# Mutating a nanobody against a Kineococcus immunity protein

The surface that the nanobody covers combines acidic patches with a stretch of β-strands bearing nonpolar side chains. It belongs to immunity protein 50 of a polymorphic toxin system from Kineococcus, possibly shown here as a single domain. All structures and binding verdicts below come from computation, not from experiment.

Target: MNLDDLLWMDLTESEEGPDNVFADPDLLLESSLVSVHVDALSSQVALLIDLRTCPSFGSADTAVLLARGVTSTAWKAAQRSTSFTAWTILGFDVDEDDDEVTLHLACNPGASLTVVATEAFFVTGVVPGIGAGQPDYGDAAAVVRAGVAHWHSPISVDEVQRLQL

Starting nanobody: QVQLQESGGGLVQAGGSLRLSCAASGNTYSIYTMGWYRQAPGKEREFVAAIGRGGRSLYADSVKGRFTISRDNAKNTVYLQMNSLKPEDTAVYYCASGAGRYWGQGTQVTVSS

Computed backbone of the complex, before any changes:
Amino acid sequence: MNLDDLLWMDLTESEEGPDNVFADPDLLLESSLVSVHVDALSSQVALLIDLRTCPSFGSADTAVLLARGVTSTAWKAAQRSTSFTAWTILGFDVDEDDDEVTLHLACNPGASLTVVATEAFFVTGVVPGIGAGQPDYGDAAAVVRAGVAHWHSPISVDEVQRLQL
Amino acid sequence: QVQLQESGGGLVQAGGSLRLSCAASGNTYSIYTMGWYRQAPGKEREFVAAIGRGGRSLYADSVKGRFTISRDNAKNTVYLQMNSLKPEDTAVYYCASGAGRYWGQGTQVTVSS
Repeated sequence: MNLDDLLWMDLTESEEGPDNVFADPDLLLESSLVSVHVDALSSQVALLIDLRTCPSFGSADTAVLLARGVTSTAWKAAQRSTSFTAWTILGFDVDEDDDEVTLHLACNPGASLTVVATEAFFVTGVVPGIGAGQPDYGDAAAVVRAGVAHWHSPISVDEVQRLQL
Repeated sequence: QVQLQESGGGLVQAGGSLRLSCAASGNTYSIYTMGWYRQAPGKEREFVAAIGRGGRSLYADSVKGRFTISRDNAKNTVYLQMNSLKPEDTAVYYCASGAGRYWGQGTQVTVSS
């Protein structure tokens, strides 16, 4: 399956260990935000996350944080002069209120994302062919693009976690 | 509704040390990552250090080996130990949490040559 197929699937929570990102958001520290996808048709927001700089998720190299029932999304970022930016995740926070959840993400260099939704999933896995580590974003575009997952990349899913209200 | 209060800033000579504190109060049960940022006059605010509730820390390259972040979860307080201070460390230092939702008022650090 490809990464974008996750938006259209019934996701079933895995019963794995204590590594639940919604119970311990600090697990995302030092990972990198690659892409924010807003799907208006299905009212979903999906975050593509590079886990290769993050020790928290075993052999998984890639994650998708998927929000469903989205009523609001806001991305704000500092002005960049470079073609590619390594958006290092510095904080993730989950705020629950009645039947609603607000997801907050902060990155370096300066960026933030806020998503208001009714449920969320965190999916980890392996994307073949992107290598063992994050590419140097100062390299040629073809090198960078070959070393980073994208929404049409195949994934072998390891774990599915769910936030429920 | 989390309030963050920095303290410990001041004037120090190059090569000296300073320790900043940030006390969190209010509804702190959902606070996980806490961090320090700084802003020098005419420059953009930049990341300095962050620490998770479990003690995992990360640093900007410019401060690695000189600064140490730590936290006391019982007091909801984060500390920044700044050693081998340089004039380029001169800035207002801000405490932040809640993935950018909560910020302190800032504390001035001035490093004289």

Numbering runs sequentially along each chain and follows no antibody scheme. Each step mutates the binder and is compared with the baseline, the best design up to that point.

## Step 1: T33I + G98N

Binder Thr33, in CDR1, hydrogen-bonds to target Asp26, while Gly98, in CDR3, grazes target Asp93 and His104. The pair is predicted to be very harmful and is dropped. No reliable bound arrangement emerges. Isoleucine lacks the hydroxyl that suits an aspartate partner, a plausible but unisolated cause.

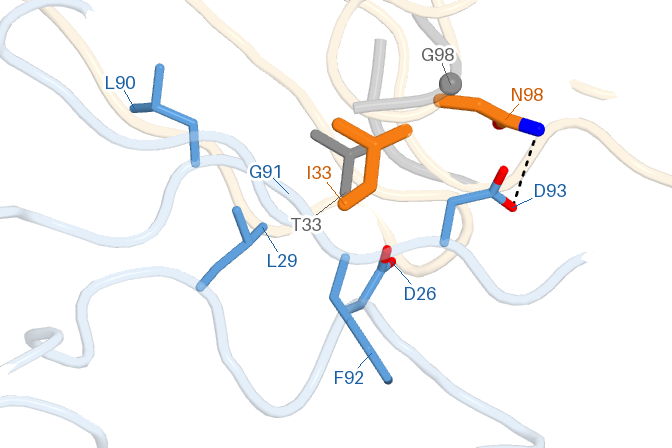
T33I + G98N near target Asp26 and Asp93, with old side chains gray, new ones orange and target residues blue. In every panel, a dashed line is a polar contact in that particular model; the description keeps to bonds found in a majority of the models.

## Step 2: S30N + R101F

Ser30 in CDR1 only brushes target Asp93. Arg101 in CDR3 forms salt bridges with target Asp93 and Asp95 and lies against His104. The mutations are predicted to be severely harmful, so the baseline stands. The binder's placement becomes uncertain, perhaps because phenylalanine offers the carboxylates no countercharge.

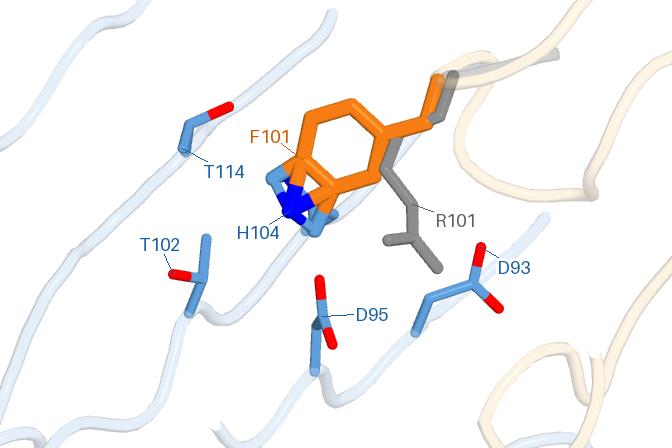
R101F with target Asp93, Asp95 and His104.

## Step 3: G52P + R101Y

Gly52 in CDR2 lightly touches target Asp26 and Leu29, and Arg101 bridges the target's Asp93 and Asp95. This combination is predicted to be highly harmful and is discarded. No dependable complex is modelled. Tyrosine cannot replace the positive charge, and proline may also distort CDR2.

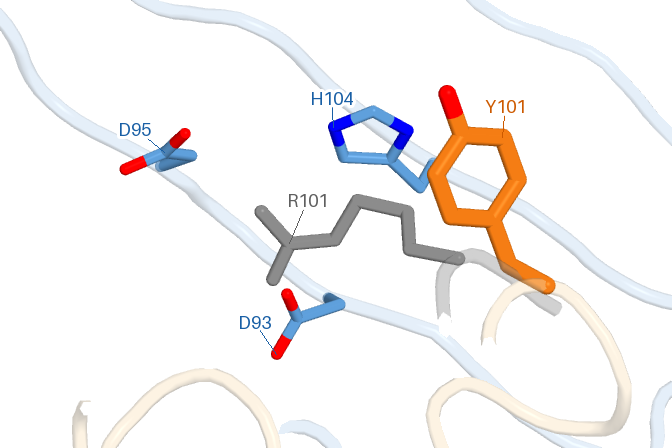
R101Y, overlaid on the baseline pose, with target Asp93, Asp95 and His104.

## Step 4: Y32V + L58I

Tyr32 in CDR1 rests on target Pro25, and Leu58 in CDR2 on target Leu29. Together the mutations are predicted to be very harmful, leaving the baseline in place. No trustworthy contacts can be read. Both replacements branch close to the backbone and may fit these nonpolar partners poorly.

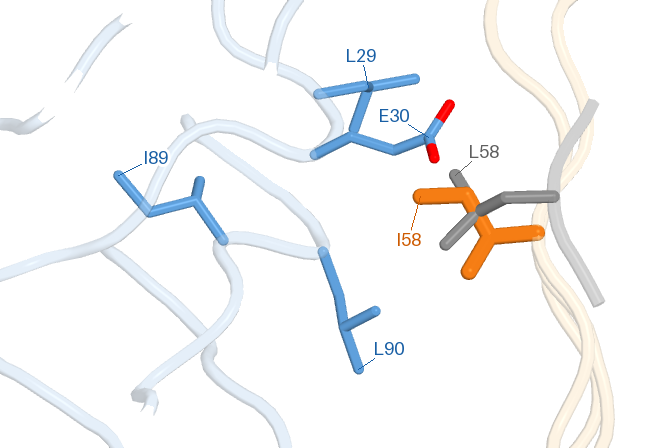
L58I with target Leu29 and Glu30.

## Step 5: Y32H + A99F

Tyr32 covers target Pro25, while Ala99 in CDR3 nestles against the target's strands at Gly91, Phe92, His104 and Leu105. The variant is rejected, as its mutations are predicted to be strongly harmful. The model settles on no clear binding mode. A space that fits alanine's methyl group may well exclude a phenyl ring.

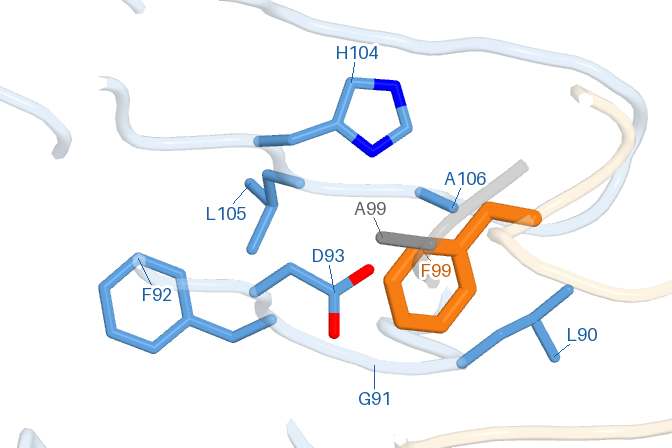
A99F with target Gly91, Phe92, His104 and Leu105.

## Step 6: Y32H + R56L

Tyr32 lies on target Pro25. Arg56 in CDR2 forms a salt bridge with target Glu30, hydrogen-bonds to target Ser56 and the Leu29 backbone, and leans on Leu29 and Pro55. The pair is predicted to be harmful and is not kept. His32 still meets Pro25, and Leu56 retains the nonpolar contacts, so the loss of arginine's polar bonds is the likelier cause.

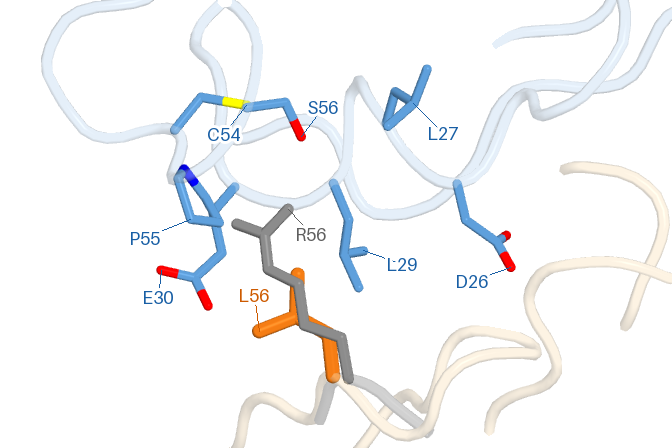
R56L with target Leu29, Glu30, Pro55 and Ser56.

## Step 7: R56T + G98P

Arg56 engages the target around Glu30, whereas Gly98 skims target Asp93 and His104. Changing both is predicted to be harmful, and the baseline holds. Thr56 keeps only the contact with target Leu29. Pro98 reaches target Leu90, but binder Ala99 loses target Phe92. The new packing apparently cannot offset the missing salt bridge and hydrogen bonds.

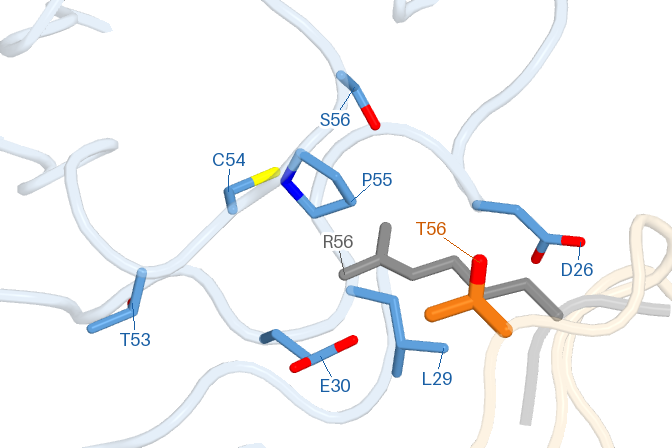
R56T with target Leu29, Glu30 and Pro55.

## Step 8: R53H + A99K

Arg53 in CDR2 hydrogen-bonds through its backbone to target Asp26, and Ala99 sits against the target's strands. These mutations are predicted to be severely harmful and are abandoned. No convincing pose results. Histidine could in principle keep a backbone bond, which puts more suspicion on a long, charged lysine in alanine's small space.

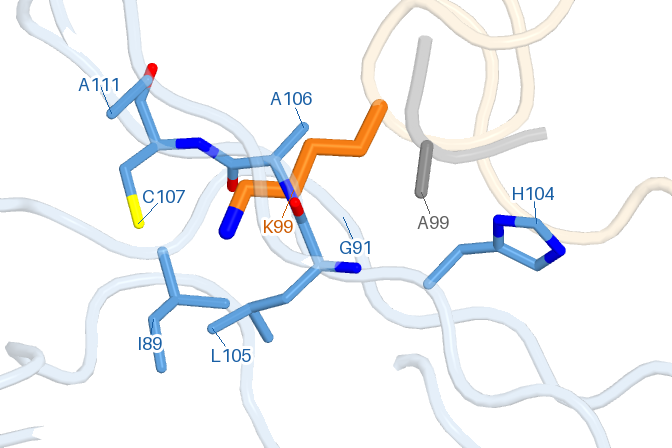
A99K, overlaid on the baseline pose, with target Gly91, His104 and Leu105.

## Step 9: R56F + A99Q

Arg56 pairs with target Glu30, and Ala99 fits beside target Gly91 and His104. Replacing them is predicted to be very harmful, so neither mutation advances. The complex is too uncertain to inspect, but lost charge at position 56 and crowding at 99 could both contribute.

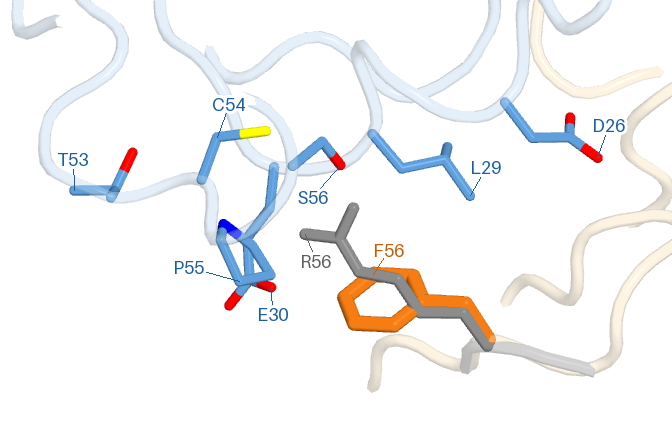
R56F, overlaid on the baseline pose, with target Leu29, Glu30 and Pro55.

## Step 10: G98A + R101N

Gly98 makes only glancing contact with target Asp93 and His104, next to Arg101's salt bridges to target Asp93 and Asp95. The double mutation is predicted to be highly harmful and is set aside. The binder finds no well-defined position. Short, neutral asparagine at 101 probably supplies neither arginine's reach nor its attraction to the aspartates.

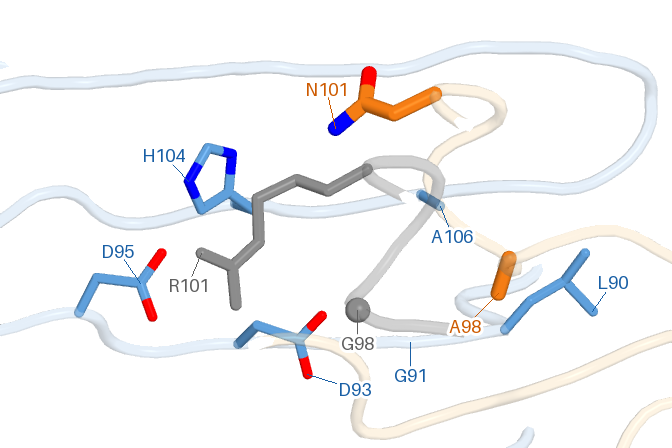
G98A + R101N with target Asp93, Asp95 and His104.

## Step 11: S57A + G98H

Ser57 in CDR2 has no persistent target partner, and Gly98 just reaches target Asp93 and His104. The baseline survives, since the pair is predicted to be strongly harmful. No credible pose appears, and the sparse original contacts do not explain why. A change in loop shape is possible.

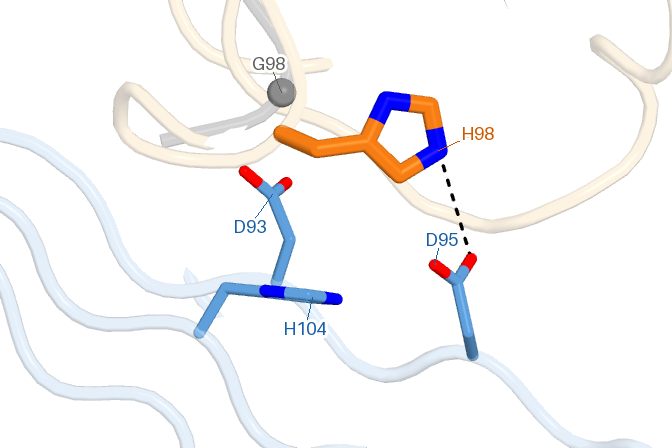
G98H with target Asp93, Asp95 and His104.

## Step 12: Y32L + G52S

Tyr32 contacts target Pro25, while Gly52 brushes target Asp26 and Leu29. The combination is predicted to be harmful and is dropped. Leu32 touches target Asp24 and Pro25, Ser52 meets Asp26, and binder Arg101 gains packing on Asp93. However, binder Leu58 loses target Leu29. That loss, or the missing aromatic ring, may outweigh the gains.

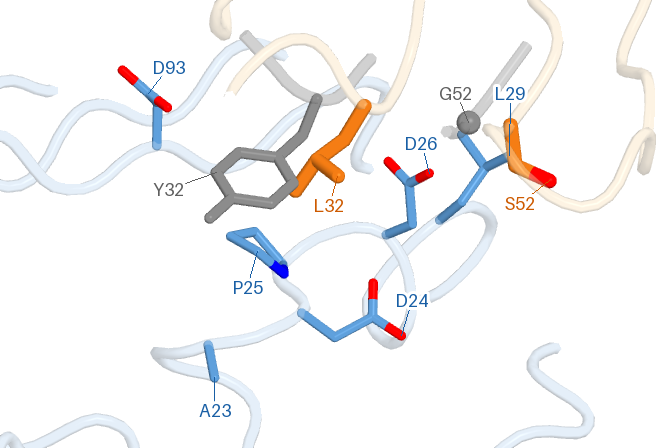
Y32L + G52S with target Asp24, Pro25, Asp26 and Leu29.

## Step 13: G52T + G98N

Both glycines touch the target only faintly, Gly52 at Asp26 and Leu29, and Gly98 at Asp93 and His104. Their replacement is predicted to be very harmful and goes no further. With no reliable complex, the cause is unclear, although branched threonine may be too bulky at 52.

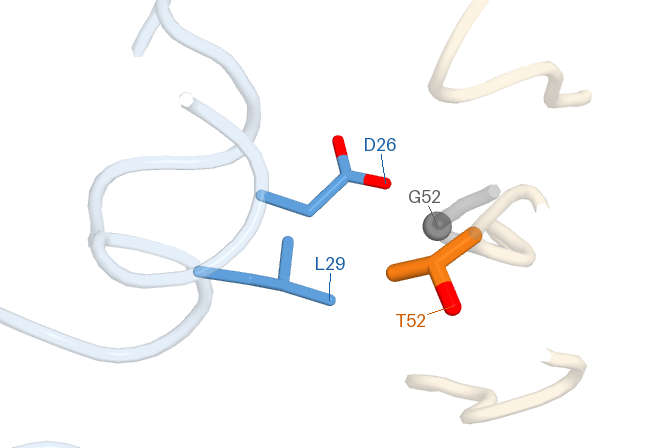
G52T with target Asp26 and Leu29.

## Step 14: Y29D + G52A

Binder Tyr29, in CDR1, makes no lasting target contact, and Gly52 grazes target Asp26 and Leu29. The pair is predicted to be helpful and becomes the baseline. Ala52 now packs against target Asp26, as does Tyr32, although binder Arg56 loses its hydrogen bond to target Ser56. Binder Asp29 stays off the interface. A methyl group may fill a gap that suits larger residues less well, but an indirect effect of Y29D cannot be excluded.

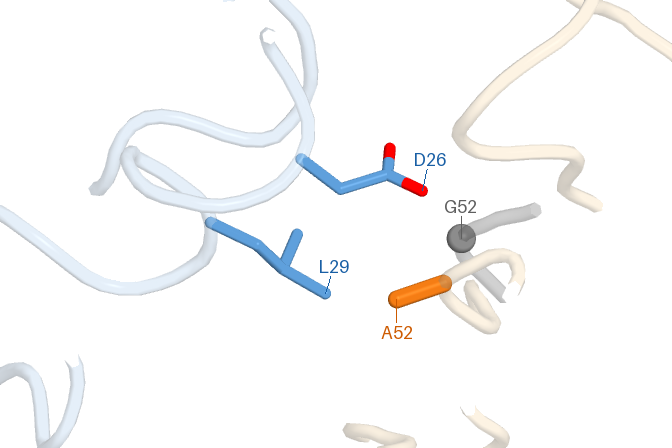
G52A with target Asp26 and Leu29.

## Step 15: T33I + G98N

The pair from step 1 is applied to the new baseline, where Thr33 still hydrogen-bonds to target Asp26 and Gly98 skims target Asp93 and His104. It is again predicted to be very harmful and is discarded. The pose remains unresolved, suggesting that the added packing on Asp26 cannot compensate.

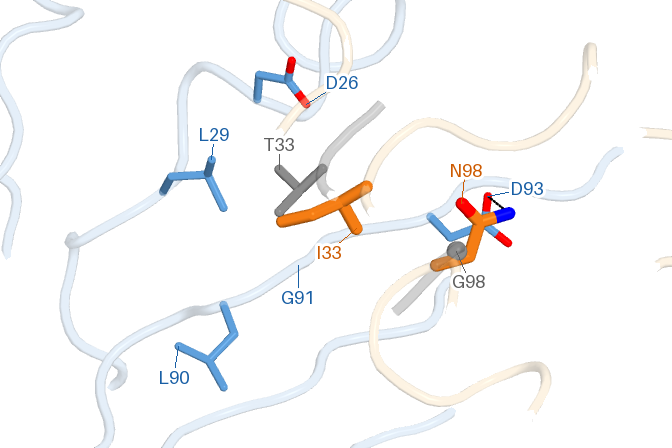
T33I + G98N with target Asp26, Leu29 and Asp93.

## Step 16: G98N + G100F

In CDR3, Gly98 lightly touches target Asp93 and His104, and Gly100 has no steady partner. These mutations are predicted to be helpful, and both join the baseline. Asn98 hydrogen-bonds to and packs against target Asp93, while Phe100 rests on target Ala106. An amide suits the carboxylate and a ring suits the nonpolar surface, so either may contribute. The earlier losses with G98N may therefore stem from T33I and G52T, or Asn98 may need Phe100.

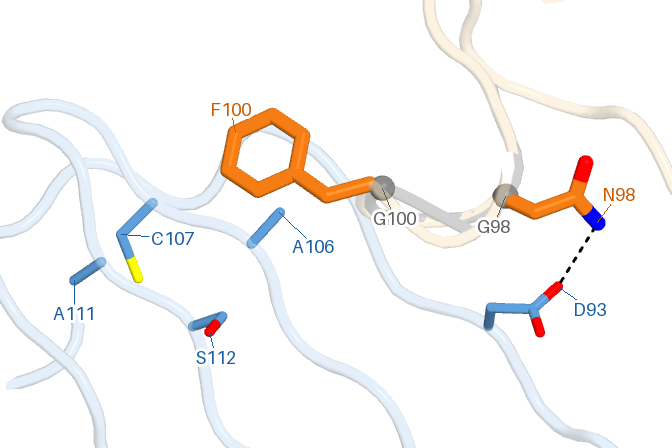
G98N + G100F with target Asp93 and Ala106.

## Step 17: Y32H + N98G

In this baseline, Tyr32 hydrogen-bonds to the backbone of target Ala23 and lies across Asp24, Pro25 and Asp26. Asn98 bonds to target Asp93. The mutations are predicted to be harmful, so both residues stay. His32 retains only Pro25, Gly98 scarcely reaches Asp93, and binder Tyr37 loses target Leu90. Both sites give up hydrogen bonds, which probably matters, though their shares cannot be separated.

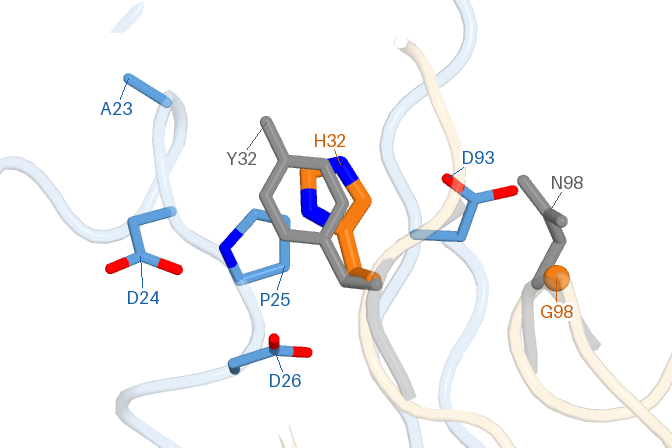
Y32H + N98G with target Ala23, Pro25, Asp26 and Asp93.

## Step 18: G54L + R101K

Gly54 in CDR2 brushes target Asp26. Arg101 bridges target Asp93 and Asp95, packing against both and His104. The pair is predicted to be harmful and is not adopted. Leu54 finds no stable partner, and Lys101 keeps only the salt bridge to Asp95. Arginine's broad guanidinium group seems better suited to spanning the aspartates, although G54L may also carry a cost.

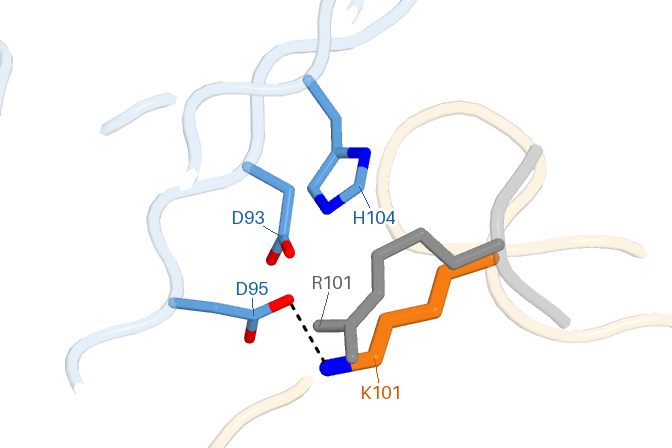
R101K with target Asp93, Asp95 and His104.

## The final design and what the target favors

The best design is that of step 16, carrying Y29D + G52A + G98N + G100F. Its modelled interface is confident, and its predicted binding is far better than that of the start.

Final nanobody: QVQLQESGGGLVQAGGSLRLSCAASGNTDSIYTMGWYRQAPGKEREFVAAIARGGRSLYADSVKGRFTISRDNAKNTVYLQMNSLKPEDTAVYYCASNAFRYWGQGTQVTVSS

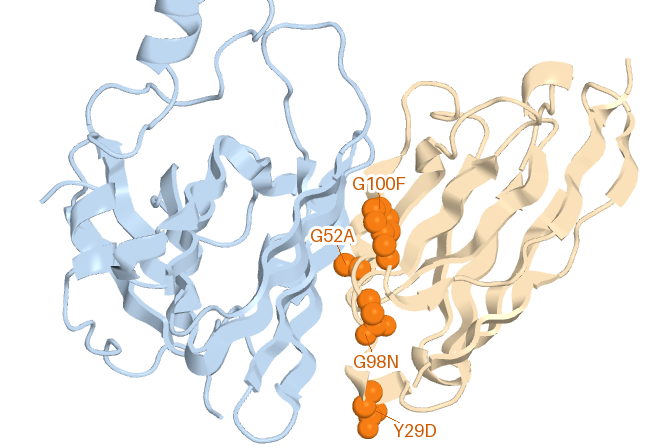
The final complex, with the target pale blue, the binder pale orange and side chains that differ from the start as orange spheres.

Because the mutations come in pairs, preferences at single positions are inferences. Around target Asp26, the predictions favor a hydroxyl at binder position 33, a backbone hydrogen bond from position 53, a small alanine at 52 and a tyrosine at 32 that extends over Pro25. They favor arginine at 56 for target Glu30, with leucine at 58 against target Leu29.

On the target's strands, the predictions favor Arg101 spanning Asp93 and Asp95, Asn98 bonding to Asp93, a compact Ala99 and an aromatic Phe100 over Ala106. The binder's framework residues Tyr37 and Phe47, never mutated, cover target Leu90.

The predictions argue against removing the charge at binder position 56 or 101, and even lysine at 101 appears inferior. They also disfavor replacing Tyr32 or Thr33, enlarging Ala99, and placing anything bigger than alanine at 52.